# Mutating an antibody Fv against a PAAR domain-containing protein

The binder covers a surface made mostly of loops, with a short helix among them, on a PAAR domain-containing protein from Enterobacteriaceae. It is an antibody Fv, and each variant is compared with the working design, meaning the best one so far. All structures and outcomes here are computed by a predictive model, and none has been checked by experiment.

Target sequence: MTYRPDIHGRGMALSCDKTTTGAWLLTSLSVPNYNVCGYGLIRKGDKTTPCPACGKPGMVAEGEARFKVIDIPIAVDGCVVHCGCPEGSNRIIAPLGQWMGAGPSPAEIAQKKQAELIAQRKAEREAEEKRREEERERNRVFAKSCLRGEGCNDAGDPAGAAYQLCTDGDLSGRSAD

Starting design: VH: QVQLQESGPGLVAPSQSLSITCTVSGFSLTRYDVNWVRQPPGKGLEWLGMIDHGGTTRYNSALKSRLSISKDNSKSQVFLKMNSLHTDDTARYYCARMDFNSLDYWGQGTTVTVSS VL: DIVLTQSPASLSASVGETVTITCRASGNIRFNLAWYQQKQGKSPQLLVYYTVMLADGVPSRFSGSGSGTQYSLKINSLQPDDFGSYYCQHFRNGVTFGGGTKLEIK

Here is the predicted structure of the unmutated complex.
Amino acid sequence: MTYRPDIHGRGMALSCDKTTTGAWLLTSLSVPNYNVCGYGLIRKGDKTTPCPACGKPGMVAEGEARFKVIDIPIAVDGCVVHCGCPEGSNRIIAPLGQWMGAGPSPAEIAQKKQAELIAQRKAEREAEEKRREEERERNRVFAKSCLRGEGCNDAGDPAGAAYQLCTDGDLSGRSAD
Amino acid sequence: QVQLQESGPGLVAPSQSLSITCTVSGFSLTRYDVNWVRQPPGKGLEWLGMIDHGGTTRYNSALKSRLSISKDNSKSQVFLKMNSLHTDDTARYYCARMDFNSLDYWGQGTTVTVSS
Amino acid sequence: DIVLTQSPASLSASVGETVTITCRASGNIRFNLAWYQQKQGKSPQLLVYYTVMLADGVPSRFSGSGSGTQYSLKINSLQPDDFGSYYCQHFRNGVTFGGGTKLEIK
Repeated sequence: MTYRPDIHGRGMALSCDKTTTGAWLLTSLSVPNYNVCGYGLIRKGDKTTPCPACGKPGMVAEGEARFKVIDIPIAVDGCVVHCGCPEGSNRIIAPLGQWMGAGPSPAEIAQKKQAELIAQRKAEREAEEKRREEERERNRVFAKSCLRGEGCNDAGDPAGAAYQLCTDGDLSGRSAD
Repeated sequence: QVQLQESGPGLVAPSQSLSITCTVSGFSLTRYDVNWVRQPPGKGLEWLGMIDHGGTTRYNSALKSRLSISKDNSKSQVFLKMNSLHTDDTARYYCARMDFNSLDYWGQGTTVTVSS
Repeated sequence: DIVLTQSPASLSASVGETVTITCRASGNIRFNLAWYQQKQGKSPQLLVYYTVMLADGVPSRFSGSGSGTQYSLKINSLQPDDFGSYYCQHFRNGVTFGGGTKLEIK
């Protein structure tokens, strides 16, 4: 069991964490020198993968001034990310507590929930089949693979319980692998 | 504006030592790592080594016994020294800045020919 | 030590075509892969970092993809200025380059 590092009351942001729009945080730091469980620390000014909502790479706009690495504040939970979306709408997700790797739990997926309603799944299934074929053609498989954390889990990770949670990626089947 | 410029001897005899200076501007050596890369004529890129923001060095394991990298932060200079030169060391030598674990700015390179 | 294997070693294509160059790593490099373009007689230039991020000033017809050990650079609507050599690179404890791919006009 591993807890996210607490930085003055907020969780430390790490490479592998997502933003509220689903972009992945990228570290400018040398990971061997600056990591937690093999995931690099994030600083103000660091970039994200292209935002799924607007298509533009994001930039971390805030940091904790009391904790700096090479004179730049590290990023923490809730820090604003500037992309092409409305100001303030994209933020780092790195909450304090048990750290389970990237992203929110499938509990929110329970929203699809509503999907269950849902008896008209046949039509949706056919549309999904067509979409699936188009996705294979467009390399969206690669982006999906990245979002599941495959690119965030390094074979060179330090050993420990925290690494198990990170690589598993899913306490109920949500593996980072 | 970020710039890197290599300065080296041009022609060197075998068994002698090579010294190349990389002069940088537009960024601080206390904030960025600098890498050395060479390219023999008609061949690919070969990493030689690097010096990080804090002065720690890393080297290509195949060349480690012959390489030394150092820097002078106040002069914005990074130095490469290679001992016991062979004709195989004939190449264009580059210094490059690292950011986001990639080499975002390169010098124009300096050609070193090892010949008797 | 990670080894990067590029394919093909050389490639001929016409202006307007779409080409794809691949880079295979000997172990999982975790999305940390960059691509460089080198025109004859010039220094390498960064095109892509972290697999998908375009460097400043790089046209959107360049795109990167991949995960794990398999990575690709795609160039859509090939232009005359795109001919040259392409290298992939990763960093872990040191820098590793692929062997290069020479892209020539057909």

Binder residues carry H: for the heavy chain or L: for the light chain, and target residues have no prefix. Numbering is sequential along each chain.

At the start, the heavy chain meets Asn33 in the helix, the adjoining Tyr34, and the loop holding Ile70 and Asp71. Its CDR-H3 lies against Thr27, Ser28, Asp46 and Lys47. The light chain covers Leu26, Gly38, Tyr39 and the stretch from Lys47 to Thr49.

## H:Arg31 to Tyr and L:Arg30 to Asp

With H:Arg31 changed to Tyr and L:Arg30 to Asp, the variant scores far below the starting design. In CDR-H1, H:Arg31 forms a salt bridge with Asp71 and rests on Ile70, hydrogen bonding to its backbone. In CDR-L1, L:Arg30 lies against Tyr39 and bonds to the Gly38 backbone. Tyrosine cannot form the salt bridge, and aspartate cannot donate to a backbone carbonyl. The variant has no reliable pose, and either mutation could be responsible.

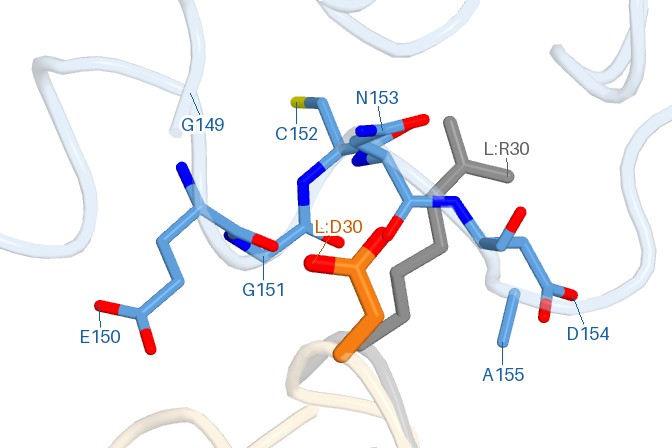
L:Arg30 to Asp, overlaid on the earlier pose near target residues Gly149 to Ala155, with the old side chain gray, the new one orange and the target blue. The close-ups each come from a single predicted structure, whose polar contacts are dashed; the description keeps to bonds found in a majority of the models.

## L:Arg30 to Asp and L:Met53 to Gln

Pairing L:Arg30 to Asp with L:Met53 to Gln also comes out far behind in the prediction. The methionine, in CDR-L2, nestles among Leu26, Lys47, Thr48, Thr49 and Pro57, where a polar amide may fit less well. No dependable pose emerges. The recurring aspartate is a suspect, but neither pair isolates it.

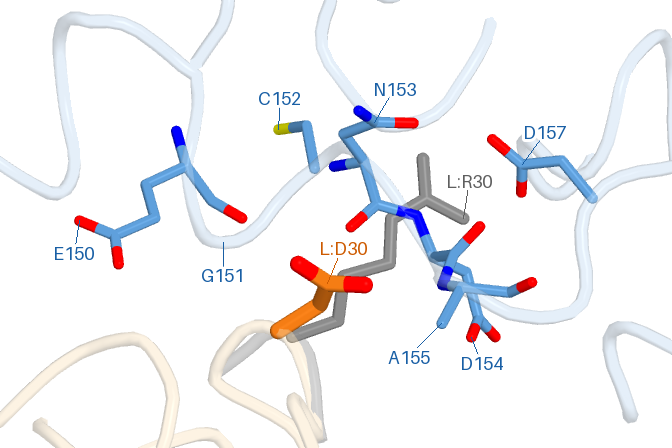
L:Arg30 to Asp, superimposed on the earlier pose, with target residues Glu150 to Ala155 and Asp157.

## H:Arg58 to Tyr

Changing H:Arg58 to Tyr puts the variant far below the starting design. The arginine reaches from CDR-H2 to hydrogen bond with Asn33. Tyrosine can also donate a hydrogen bond, but its rigid ring may not place the hydroxyl suitably. The model cannot position this variant with confidence.

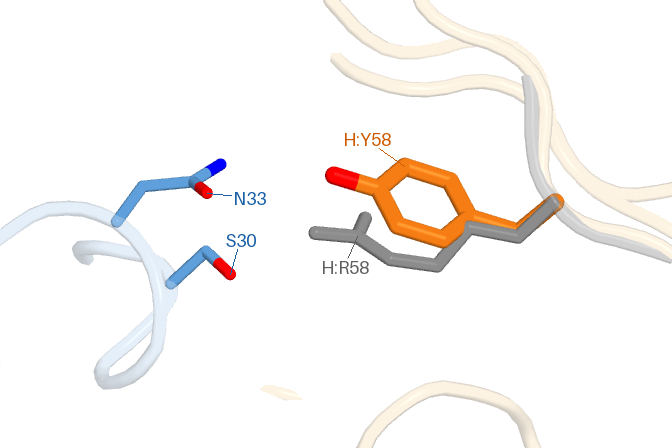
H:Arg58 to Tyr, laid onto the earlier pose beside Ser30 and Asn33.

## H:Phe100 to Tyr

H:Phe100 to Tyr comes out far ahead in the prediction and becomes the working design. The phenylalanine in CDR-H3 sits against Thr27, Ser28, Asp46 and Lys47. Tyrosine keeps most of that packing, trades Asp46 for Leu26, and adds a hydrogen bond to the Lys47 backbone. Its hydroxyl probably anchors a ring that already suits the site.

The pose also shifts. L:Phe91 gains contact with Ser30, while L:Tyr50 loses its bond to the Thr27 backbone and L:Met53 leaves Pro57.

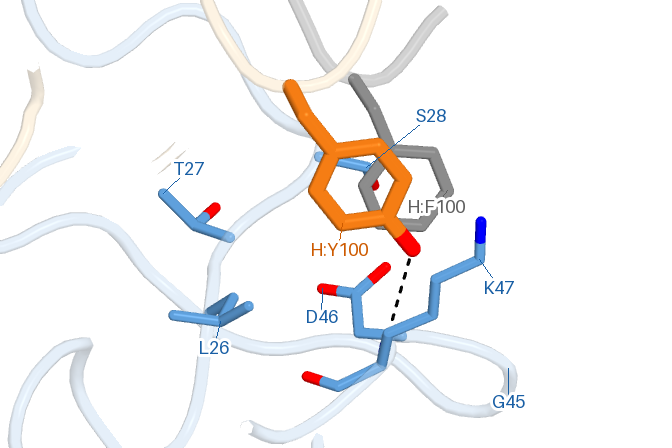
H:Phe100 to Tyr among Leu26, Thr27, Ser28, Gly45, Asp46 and Lys47.

## L:Tyr50 to Val

The variant taking L:Tyr50 to Val scores far below the working design. This CDR-L2 tyrosine covers Leu26, and its replacement leaves no trustworthy pose. Valine is hydrophobic but much shorter, so the leucine may need the reach and broad face of a ring.

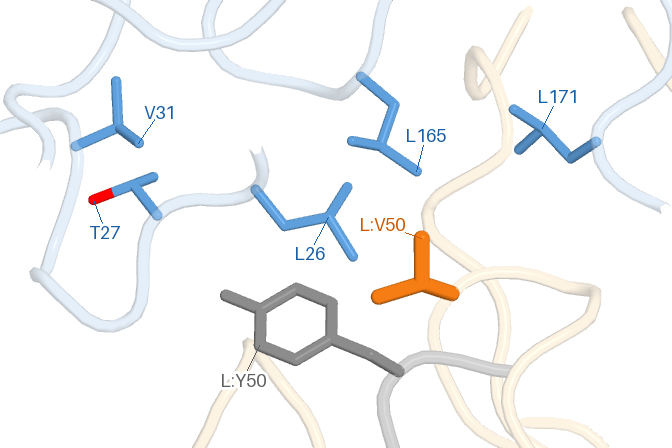
L:Tyr50 to Val, shown with Leu26, Thr27, Val31, Leu165 and Leu171.

## H:Tyr100 to Trp

H:Tyr100 to Trp scores about level with the working design, and tyrosine stays. Tryptophan keeps the packing from Leu26 to Ser28 and on Lys47, adds Asp46, and lacks the backbone hydrogen bond. Its larger surface may make up for that loss.

In the shifted pose, H:Asn101 gains packing on Val31 and L:Phe31 on Thr49. Against that, H:His53 and L:Arg30 lose their bonds to Tyr34 and the Gly38 backbone, and L:Met53 leaves Thr48.

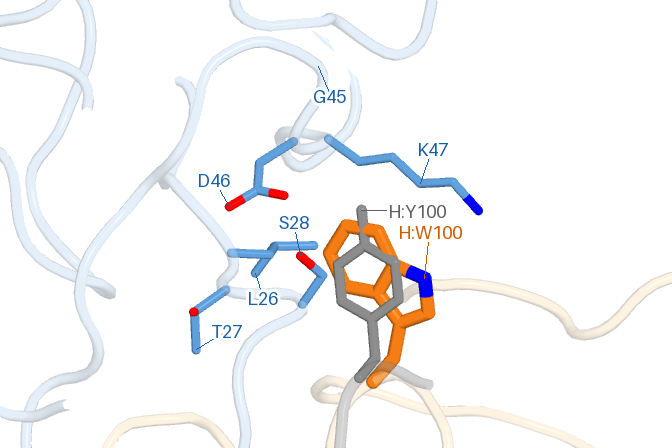
H:Tyr100 to Trp between the target segments Leu26 to Ser28 and Gly45 to Lys47.

## H:Arg58 to Val

Replacing H:Arg58 with Val leaves the variant far behind in the prediction. In the working design, the arginine rests on Pro32 as well as bonding to Asn33, whereas valine keeps no stable contact with the target. The pose moves, costing H:Asn101 its bonds to the Leu29 and Val31 backbone and L:Phe91 its contact with Ser30. L:Met53 regains Pro57, but valine appears too short to hold the helix.

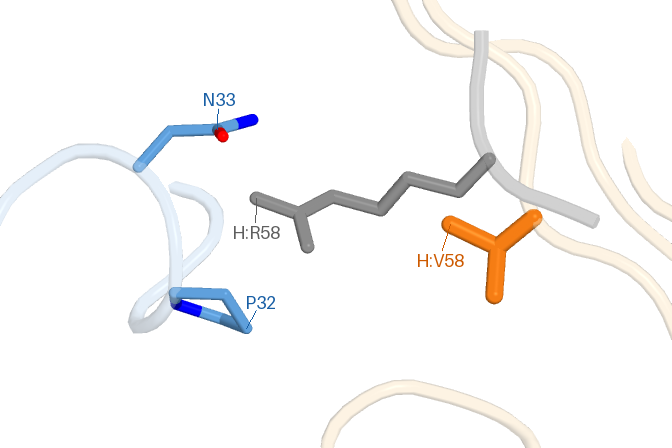
H:Arg58 to Val, shown with Pro32 and Asn33.

## H:Arg58 to Phe

With H:Arg58 mutated to Phe, the design scores far below the working one. The ring still packs against Pro32 but cannot hydrogen bond to Asn33. As the binder shifts, L:Arg30 loses the Gly38 backbone and L:Phe91 loses Ser30. Packing on the proline alone seems insufficient.

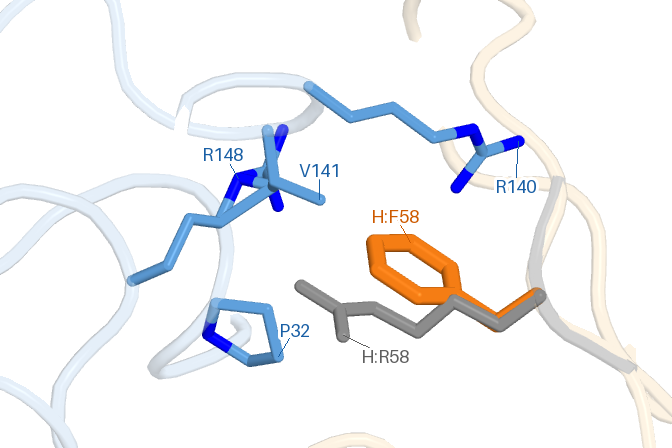
H:Arg58 to Phe, with the old binder laid onto the new pose, near Pro32, Arg140, Val141 and Arg148.

## H:Tyr100 to Glu and L:Phe31 to Gln

Together, H:Tyr100 to Glu and L:Phe31 to Gln come out far behind in the prediction. Glutamate removes the ring lying between the Leu26 and Lys47 loops and brings negative charge near Asp46. L:Phe31, in CDR-L1, has no consistent target contact to lose. This points toward the glutamate, although the mutations are not separated and the variant's pose is uncertain.

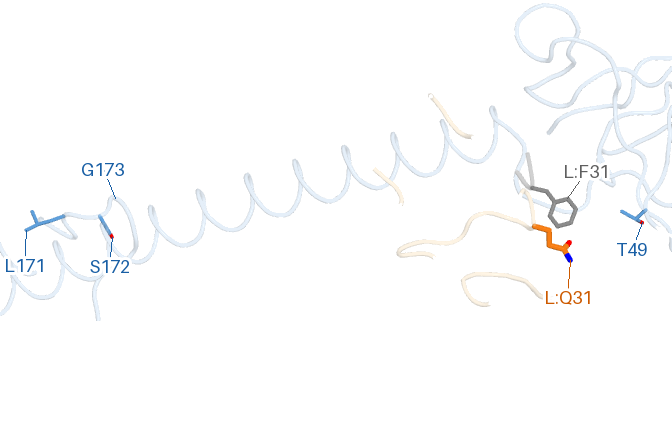
L:Phe31 to Gln, shown with Thr49, Leu171, Ser172 and Gly173.

## H:Arg58 to His

H:Arg58 to His scores far below the working design. Histidine only grazes Asn33, keeping neither the hydrogen bond nor the Pro32 packing. The altered pose also breaks the bonds from H:Asn101 to the Val31 backbone and from L:Arg30 to the Gly38 backbone. Polarity without arginine's length does not appear to be enough.

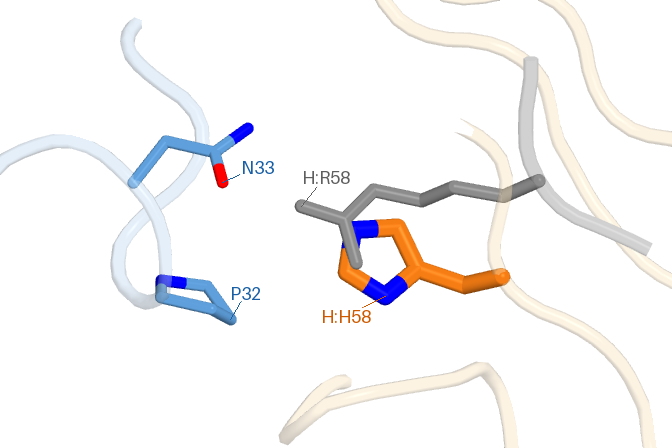
H:Arg58 to His next to Pro32 and Asn33.

## H:Arg58 to Thr

Mutating H:Arg58 to Thr puts the design far behind in the prediction. Threonine makes no lasting target contact, and the pose slips much as it does with valine: H:Asn101 releases the Leu29 and Val31 backbone, and L:Phe91 leaves Ser30. L:Tyr50 recovers its bond to the Thr27 backbone. The replacements at H:58 together suggest a need for a long, flexible hydrogen bond donor.

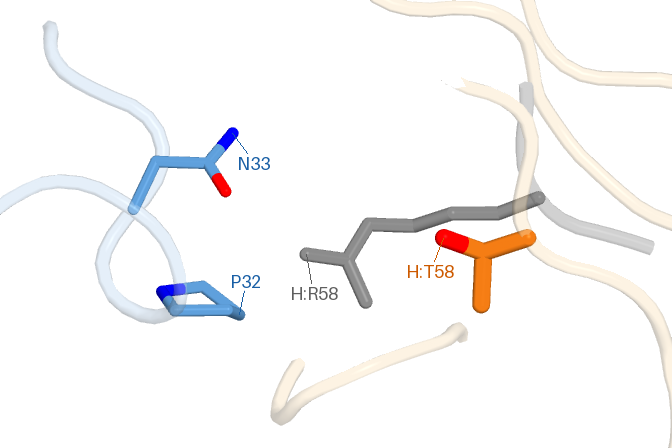
H:Arg58 to Thr, with Pro32 and Asn33 drawn.

## H:Asp33 to Lys and L:Phe91 to Val

Combining H:Asp33 to Lys with L:Phe91 to Val scores far below the working design. The CDR-H1 aspartate only brushes Ser30, while the CDR-L3 phenylalanine lies on Ser30 and Pro32. One mutation reverses a charge and lengthens the side chain, and the other removes bulk. With no credible pose for the variant, the contacts cannot say which matters.

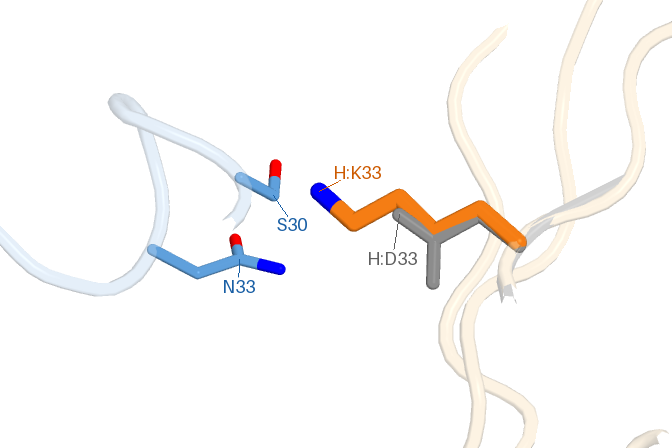
H:Asp33 to Lys, overlaid on the earlier pose by Ser30 and Asn33.

## H:His53 to Asp

For H:His53 to Asp, the prediction comes out far behind the working design. This CDR-H2 histidine hydrogen bonds to Tyr34 and leans on Ile70, and the model finds no convincing pose without it. Aspartate offers little surface for the isoleucine, and its charge may be unwelcome near Asp71.

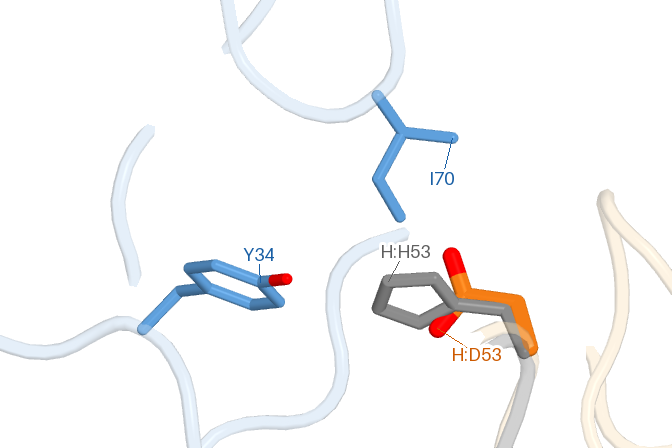
H:His53 to Asp, placed on the earlier pose with Tyr34 and Ile70.

## H:Asp52 to Phe and L:Phe91 to Val

H:Asp52 to Phe with L:Phe91 to Val scores above the working design, and both mutations are carried forward. In CDR-H2, the aspartate's hydrogen bond to Asn33 gives way to a ring spread over Ser30, Pro32 and Asn33. L:Val91 keeps contact with Pro32 but gives up Ser30.

The pose adjusts, so that H:Asp33 bonds to Ser30 and H:Asn101 packs on Val31. H:Arg58 exchanges its Asn33 bond and Pro32 packing for a bond to the Pro32 backbone, and L:Met53 leaves Thr48.

In effect, aromatic cover of the helix passes from the light chain to the heavy, and valine may make room for the new ring. Neither mutation can be credited alone. Valine is tolerated here, which casts some suspicion on the lysine it is paired with earlier.

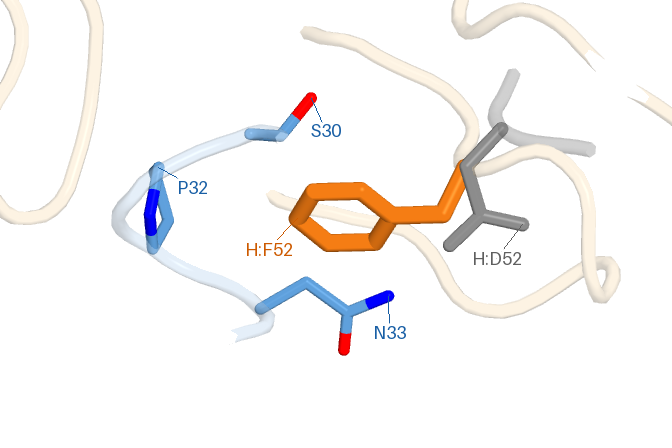
H:Asp52 to Phe beside Ser30, Pro32 and Asn33.

## H:Tyr100 to Phe

Returning H:Tyr100 to Phe scores far below the working design, so tyrosine is kept. The ring packs on the same residues, Leu26 to Ser28 and Lys47, but the bond to the Lys47 backbone disappears. The pose holds, and the only other change is renewed packing of H:Arg58 on Pro32. This is good evidence that the hydroxyl matters for a ring of this size.

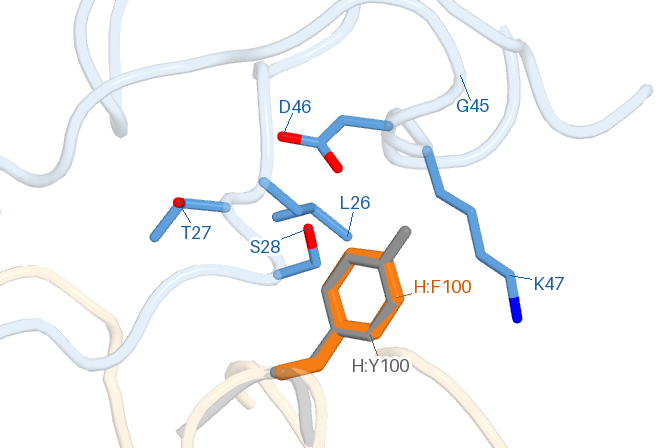
H:Tyr100 to Phe, surrounded by Leu26 to Ser28 and Gly45 to Lys47.

## The final design

The best design overall carries H:Phe100 to Tyr, H:Asp52 to Phe and L:Phe91 to Val. It scores far above the starting design, and its interface is predicted with confidence.

Final design: VH: QVQLQESGPGLVAPSQSLSITCTVSGFSLTRYDVNWVRQPPGKGLEWLGMIFHGGTTRYNSALKSRLSISKDNSKSQVFLKMNSLHTDDTARYYCARMDYNSLDYWGQGTTVTVSS VL: DIVLTQSPASLSASVGETVTITCRASGNIRFNLAWYQQKQGKSPQLLVYYTVMLADGVPSRFSGSGSGTQYSLKINSLQPDDFGSYYCQHVRNGVTFGGGTKLEIK

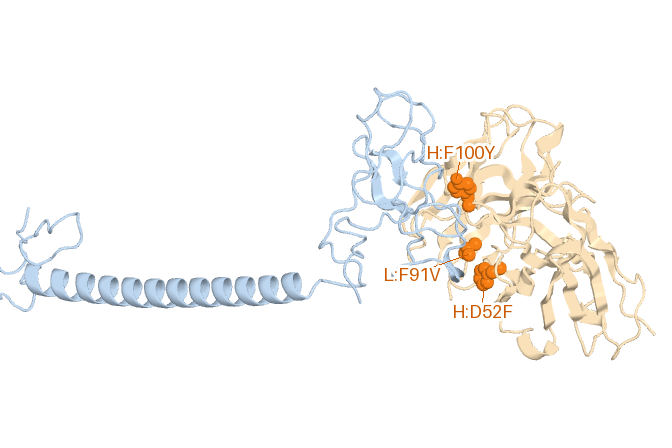
The whole final complex, with the target pale blue, the binder pale orange and the side chains that differ from the start as orange spheres.

## What this target wants from a binder

Between the Leu26 and Lys47 loops, the predictions favor an aromatic side chain at H:100 that offers more than phenylalanine. Tyrosine adds a backbone hydrogen bond, and the larger tryptophan does about as well where it is tried. Beside it, H:Asn101 bonds to the backbone of Thr27, Leu29 and Val31, though it is never varied.

At the helix, they favor H:Phe52 paired with L:Val91, and the long reach of H:Arg58. H:Asp33 supplies a bond to Ser30. Further out, the preferred side chains are the rings of H:His53, against Tyr34 and Ile70, and L:Tyr50, over Leu26.

The changes to avoid are short or aromatic replacements at H:58, aspartate at H:53, valine at L:50 and phenylalanine at H:100. Glutamate at H:100, lysine at H:33, and the loss of H:Arg31 by Asp71, L:Arg30 by Tyr39 or L:Met53 by Leu26 also look unfavorable, but that evidence comes only from paired mutations.